User: The target is a DUF551 domain-containing protein from Clostridia.

Target sequence: MDRLTIPDVPIEGGMRRPVVDVMAVREEAMTIYWALKKYEDTGLTPEEIREIDRLFAEKCGCSGWIPVEKRLPEKTGDYWVAMRHLDGNITTEKMFWRPEWPHEDAWKEVVVAWQPYYCPEPFNPQNKD

Starting minibinder: NNSYLMYKYYLVVTDKNGQRMLMSVELPEGLPDSDKALRKAVRKEFPDGEYTTVKRERIRKKQ

Folding the sequences together gives this model.
């Protein structure tokens, strides 16, 4: 969708809103109305859209790998691990972990990074808020 | 002088349910049958466990 408004202008210490031409807005009133209606018909507010975008970036693994040097998993379960082999190749493997694992040294030596093992929740028609 | 050599093995262990785990085992250098010792160590923690060796390193221990 092409932009209908002028972006704010950077200034010292912040942003300055553009000067709005009232007559231009009047001439485009119906175009603006229908554009706004499209956004409102999504049922999402700008704040909700930003939150979804933040959660998507966090969850979809644009950088979802956690280095083992930073921390190890805190919950029992399976994880995706980036496993380094002697030939230098790295593979993605499914690997179990639990807190108090007596072989955490094996994780620290063999695993480069890990992330949660995603499993979709079971379909549940009652699972609405 | 007061040190000795061991091998540290890093293993992928697969249990009877197919769950995969990482494990380390230290064995003395020069064992006649390291595979038997590894299998014994694995099966002490995971009965019916199968293993593959990912890496072995030589380590120096002090008494």
């Amino acid at each position: 969708m092409d932009r209908l408004t002028i972006p704010d202008v950077p200034i010292e210490g912040g942003m300055r809103r553009p000067v709005v031409d009232v007559m231009a807005v009047r001439e485009e009133a119906m175009t603006i109305y229908w554009a706004l209606k499209k956004y409102e018909d999504t049922g999402l507010t700008p704040e909700e859209i930003r939150e979804i975008d933040r959660l998507f970036a966090e969850k979809c693994g644009c950088s979802g790998w956690i280095p083992v040097e930073k921390r190890l998993p805190e919950k029992t379960g399976d994880y995706w691990v980036a496993m380094r082999h002697l030939d230098g190749n790295i593979t993605t493997e499914k690997m179990f972990w639990r807190p108090e694992w007596p072989h955490e040294d094996a994780w620290k030596e063999v695993v480069v990074a890990w992330q949660p093992y995603y499993c979709p929740e079971p379909f549940n028609p009652q699972n609405k808020d | 002088n007061n040190s000795y050599l061991m091998y540290k093995y890093y293993l992928v262990v697969t249990d009877k349910n197919g769950q995969r785990m990482l494990m380390s085992v230290e064995l003395p250098e020069g064992l006649p049958d390291s595979d038997k010792a590894l299998r014994k160590a694995v099966r002490k923690e995971f009965p019916d466990g199968e293993y593959t060796t990912v890496k072995r390193e030589r380590i120096r221990k002090k008494q």

Reply: All structures and binding effects here are computed predictions, not experimental measurements.

User: Suppose Y10R and S24A were present. Would this become a poorer binder?

Reply: Yes, it is predicted to be poorer. On the first strand, R10 adds salt bridges to target D105 and E109, but binder K55 loses its own to E109, so the charges may simply compete. On the second strand, alanine lacks the hydroxyl through which S24 hydrogen-bonds to D105.

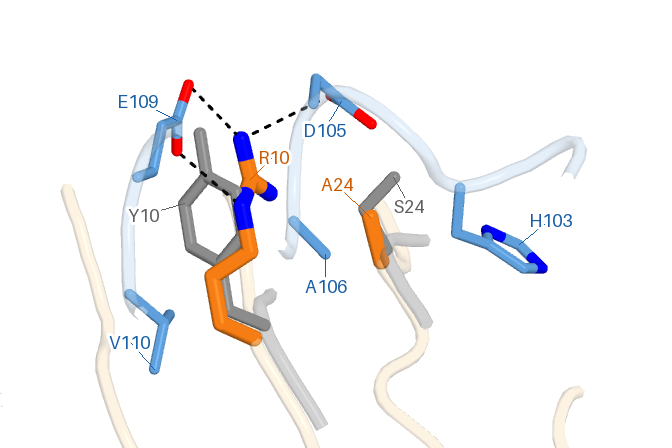
Y10R and S24A near target D105 and E109, with old side chains gray, new ones orange and target residues blue. Only one of the repeated predictions is pictured each time, with dashes for its possible hydrogen bonds; the description keeps to bonds found in a majority of the models.

User: Would S24N with E45T be considered affinity-maturing?

Reply: No, predicted affinity erodes. N24 gives up serine's hydrogen bonds to target H103 and D105. In the binder's helix, T45 rests against target W101 but loses glutamate's hydrogen bond to H103.

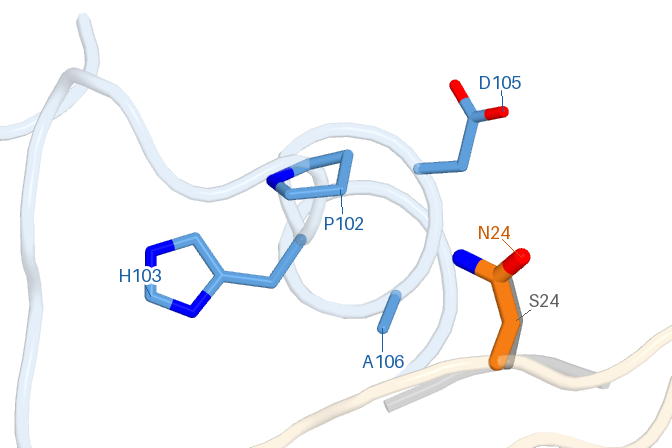
S24N beside target P102, H103, D105 and A106.

User: Would you expect E45L, V54I and E57R to destabilise the complex?

Reply: No, it is predicted to be stabilised, making this the best design so far. L45 trades target H103 for nonpolar contact with P102. On the third strand, the longer I54 reaches target M83 as well as V110, and R57 replaces a like-charge encounter with target E109 by a salt bridge. Any of the three could contribute.

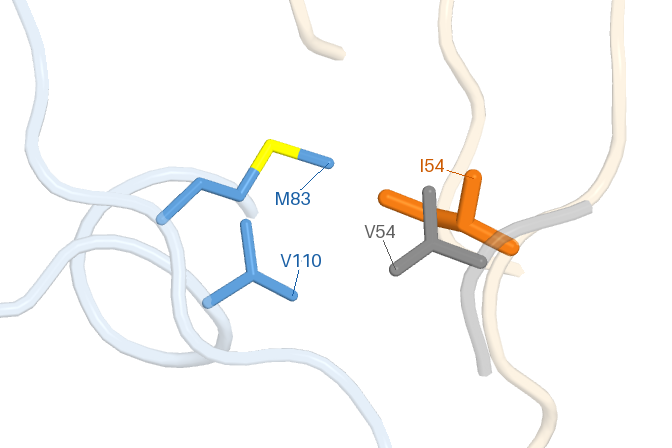
V54I beside target M83 and V110.

User: Say we add R20Y, M21Q and F46H to that design. Gain, loss, or no real change?

Reply: A large predicted loss. On the second strand, Y20 keeps the backbone pairing with target F96 but loses the salt bridge to E93, while Q21 loses target H103. Both Q21 and the loop residue H46 put more polar groups against target W101, which may suit its ring poorly.

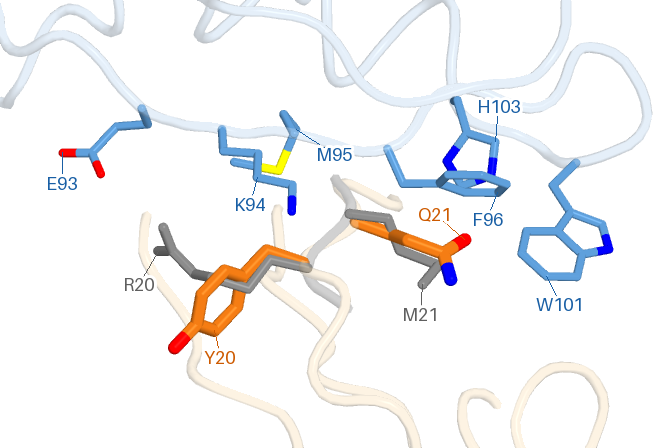
R20Y and M21Q near target E93, F96, W101 and H103.

User: Would the Q19Y, S24H and I54V variant bind less well than the best design so far?

Reply: Yes, far less well in the prediction. Y19 still meets target F96, V54 still meets M83 and V110, and H24, like the serine here, only grazes the target. These contacts explain little, although binder M21 and L22 lose target W101 and V110, respectively.

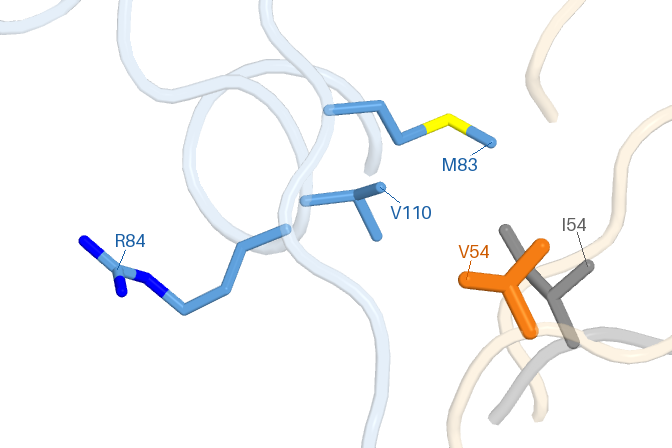
I54V beside target M83, R84 and V110.

User: Suppose L45Y and F46M were present. Would binding suffer?

Reply: No, it is predicted to be about as good as before. Y45 keeps target P102 and adds W101, while M46 takes over phenylalanine's contact with W101. This patch seems to accept different hydrophobic shapes. Neither edit is kept.

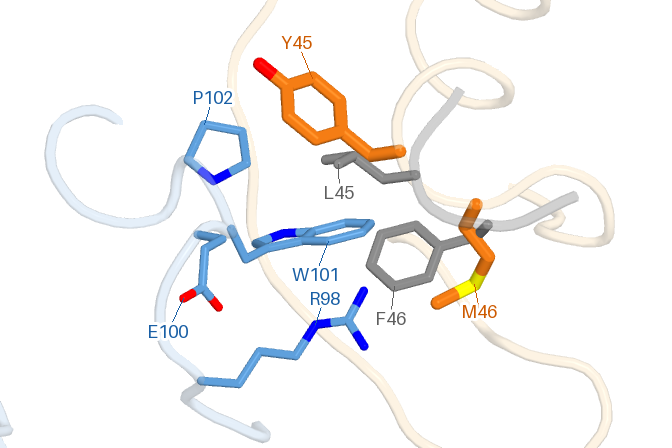
L45Y and F46M beside target W101 and P102.

User: Would K8E with F46L mature affinity?

Reply: No, predicted affinity erodes sharply, and the model cannot place the binder reliably. On the first strand, K8 forms a salt bridge with target D105, which glutamate would probably repel. L46 keeps hydrophobic character at the position facing target W101, but its effect cannot be separated here.

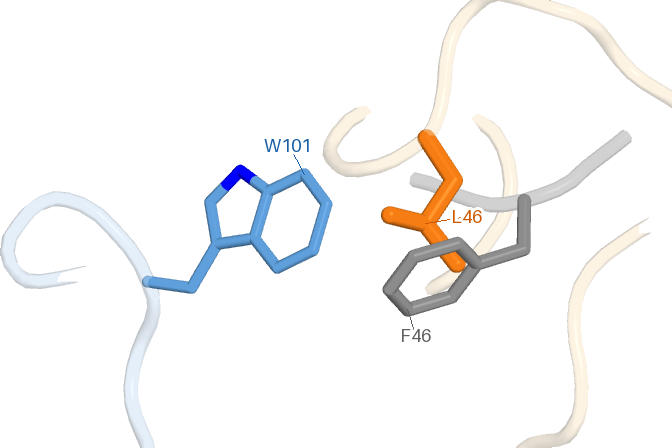
F46L beside target W101.

User: Would you expect L22Y and K55Y to destabilise the complex?

Reply: Yes, it is likely greatly destabilised, with no trustworthy binding arrangement. L22 nestles among target M95, W107 and V110, where tyrosine may be too bulky. K55 lies against target L86 and forms a salt bridge with E109, which tyrosine cannot replace.

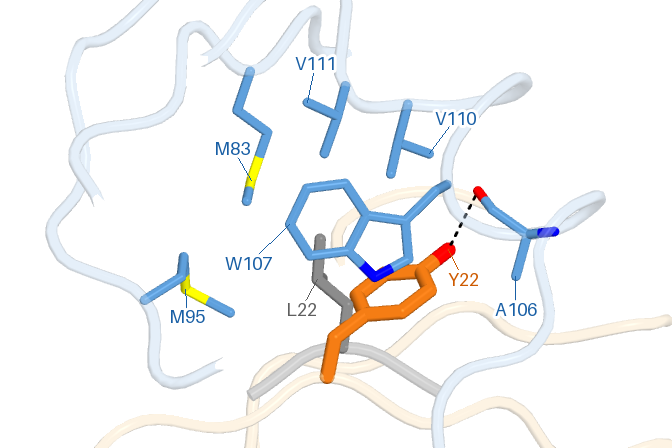
L22Y among target M83, M95, W107 and V110.

User: Say we engineer in Q19H and L22S. Gain, loss, or no real change?

Reply: A large predicted loss. H19 keeps glutamine's contact with target F96. S22 hydrogen-bonds to the backbone of target W107 but gives up leucine's packing against M95, W107 and V110. A small polar residue probably leaves that hydrophobic site underfilled.

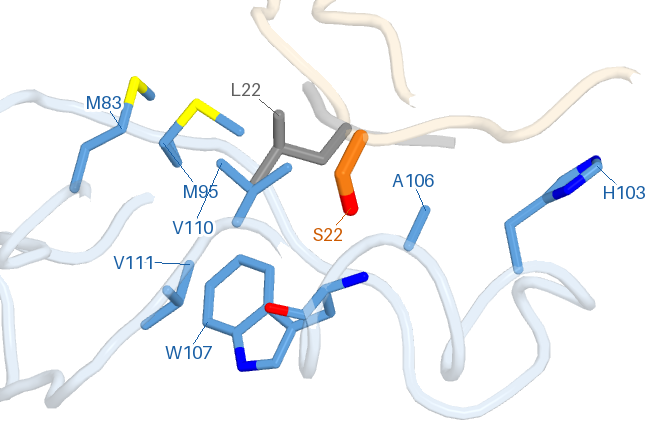
L22S among target M95, A106, W107 and V110.

User: Would the R20Q and R57H variant bind less well than the best design so far?

Reply: Yes, less well, according to the model. Q20 gains a hydrogen bond to the backbone of target K94 but loses the E93 salt bridge, and H57 only brushes target E109. Losing both charge pairs plausibly outweighs the new bond.

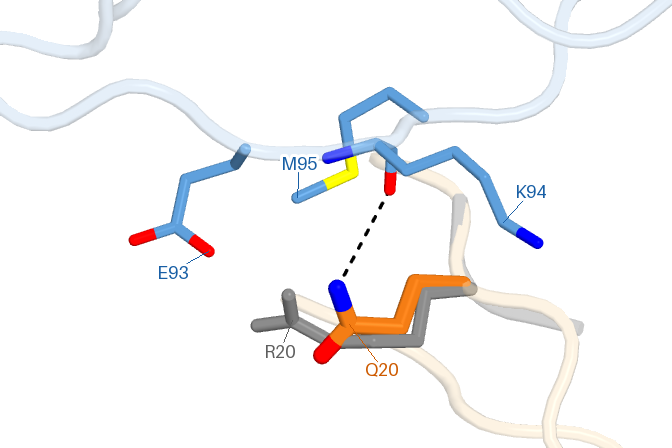
R20Q beside target E93, K94 and M95.

User: Suppose S24I and F46W were present. Would this be a poorer binder?

Reply: Yes, a far poorer one is predicted. I24 settles against target D105 and A106, while binder K8 loses its D105 salt bridge, perhaps crowded out. W46, though larger than phenylalanine, fails to hold the contact with target W101.

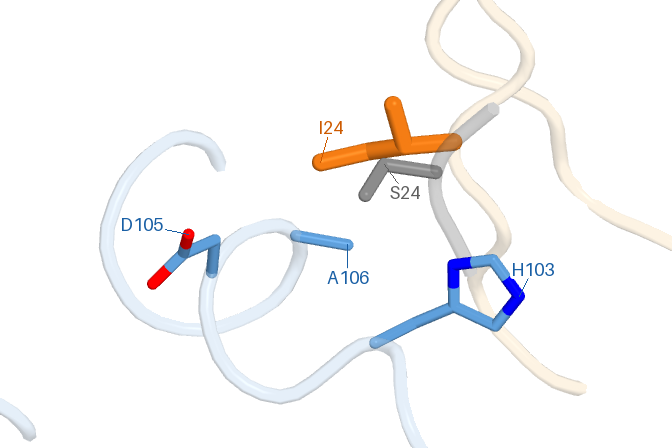
S24I beside target H103, D105 and A106.

User: Would M21Y with L22E count as affinity-maturing?

Reply: No, predicted affinity falls steeply, and the binder's placement becomes uncertain. Tyrosine may fit poorly where flexible M21 lies against target F96, W101 and H103. Glutamate would put a charge in leucine's hydrophobic site, which is probably costly.

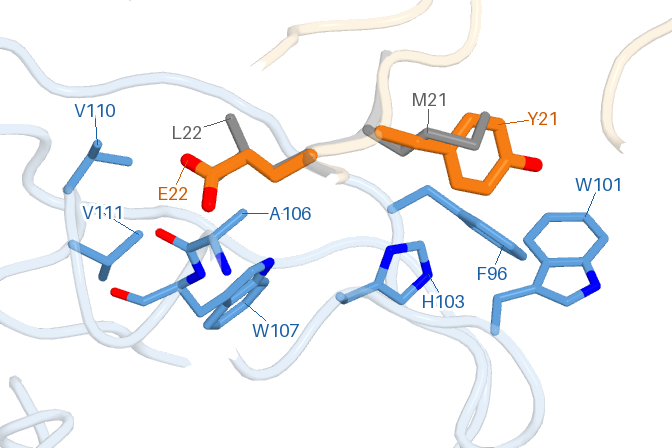
M21Y and L22E near target F96, W101, W107 and V110, with the variant laid onto the earlier design's pose.

User: Would you expect F46L and K55R to destabilise the complex?

Reply: No, it is likely stabilised, and this becomes the best design so far. L46 keeps the contact with target W101. R55 preserves lysine's L86 contact and E109 salt bridge, reaches target V110, and hydrogen-bonds to the backbones of target R84 and E109, as arginine's broad tip allows. The edits share the credit, but leucine's presence here suggests K8E drove the earlier loss with F46L.

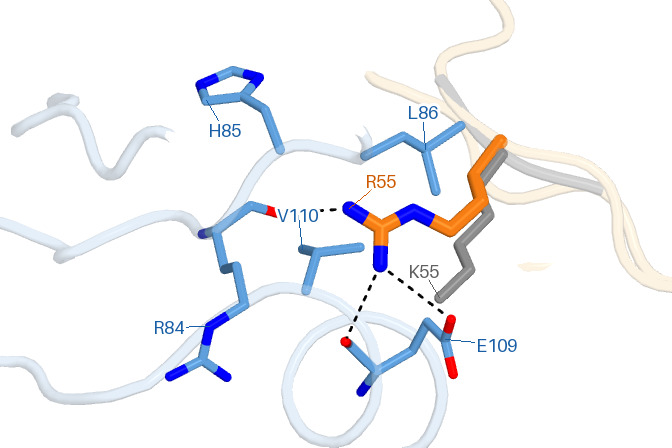
K55R among target R84, L86, E109 and V110.

User: Say we add Q19N and S24P to this design. Gain, loss, or no real change?

Reply: A large loss is predicted. N19 still meets target F96, and P24 rests on target H103 where serine made little contact. However, the binder shifts and its K8 loses target D105. Proline, lacking a backbone NH, may distort the second strand.

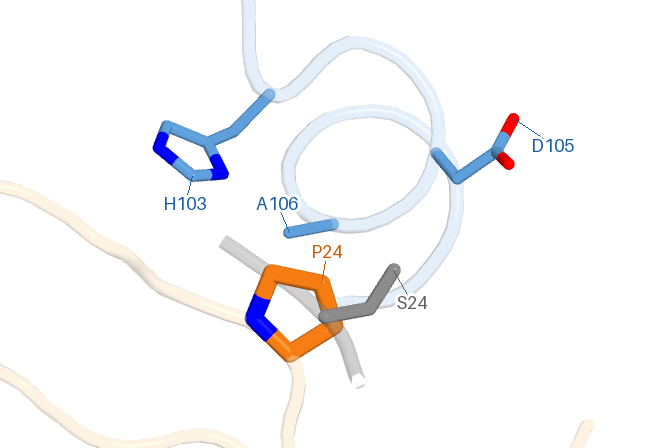
S24P beside target H103, D105 and A106.

User: Would the K8E, Q19S and R20I variant bind less well than the best design so far?

Reply: Yes, it is expected to bind far less well, and no reliable complex emerges. The edits remove the charges that pair with target D105 and E93, and shorten the side chain lying on target F96. Their separate costs are unknown.

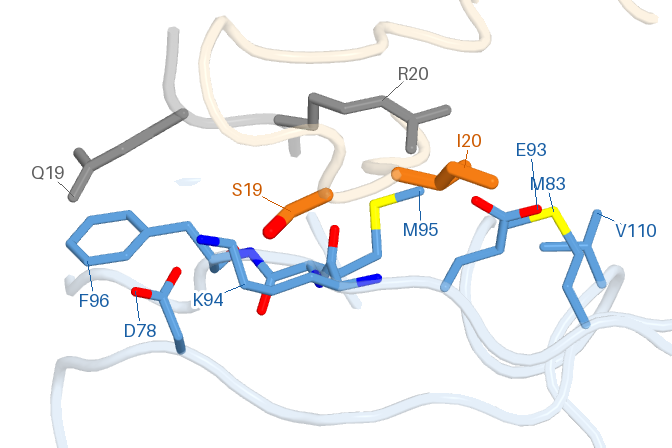
Q19S and R20I near target E93, M95 and F96, with the variant laid onto the earlier design's pose.

User: Suppose L22P and L46F were present. Would binding be poorer?

Reply: Yes, far poorer in the prediction. P22 keeps target M95 and W107 but loses leucine's contacts with M83 and V110. F46 still meets target W101, as it did in earlier leading designs, so proline is the likelier cause.

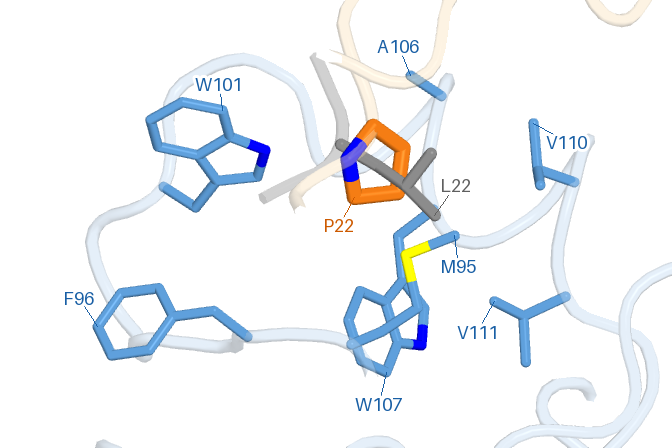
L22P among target M95, A106, W107 and V110.

User: Would K8E, M23I and R55Q mature affinity?

Reply: No, predicted affinity erodes heavily. E8 faces target D105 with a like charge instead of a salt bridge. On the second strand, I23 keeps target P102 but loses W101. Q55 replaces arginine's network around target E109 with no lasting contact.

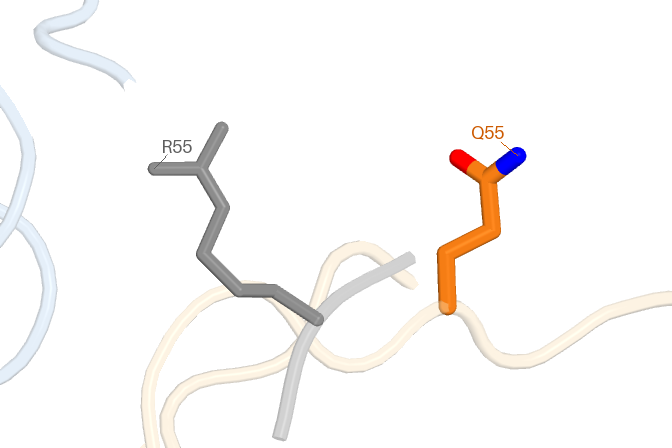
R55Q, with the old binder laid onto the new pose and no target residue close enough to draw.

User: Which design is best overall?

Reply: The one carrying E45L, F46L, V54I, K55R and E57R. It is predicted to bind far better than the starting design, with a confidently modelled interface.

Final sequence: NNSYLMYKYYLVVTDKNGQRMLMSVELPEGLPDSDKALRKAVRKLLPDGEYTTIRRRRIRKKQ

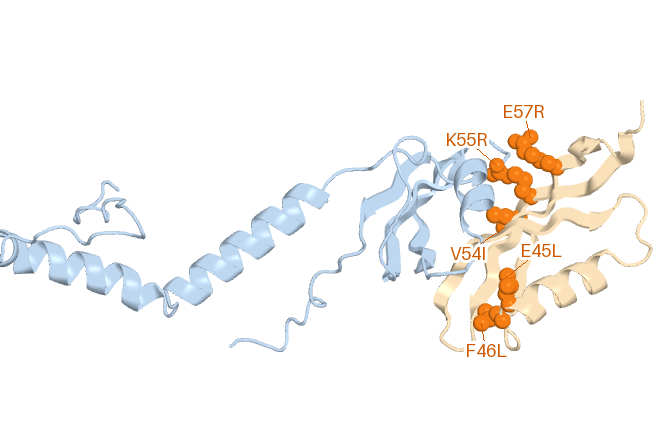
The final complex, with the target pale blue, the binder pale orange and side chains that differ from the start as orange spheres.

User: What does this target want from a binder?

Reply: The predictions favor a second strand that hydrogen-bonds to the backbone of target F96 and W101, with L22 filling the site among target M83, M95, W107 and V110. They favor hydrophobic side chains around target W101 and P102, supplied by binder M21, M23, L45 and L46, along with I54 against target V110. Positive charges should meet the target's acids: binder K8 at D105, R20 at E93, and R55 and R57 at E109.

They disfavor glutamate at binder position 8, losing those salt bridges, proline in the second strand, and bulky, polar or charged replacements for L22. Every mutant replacing binder Q19 or S24 also fares worse, so both are best retained, though these edits always come with others and their individual effects remain uncertain.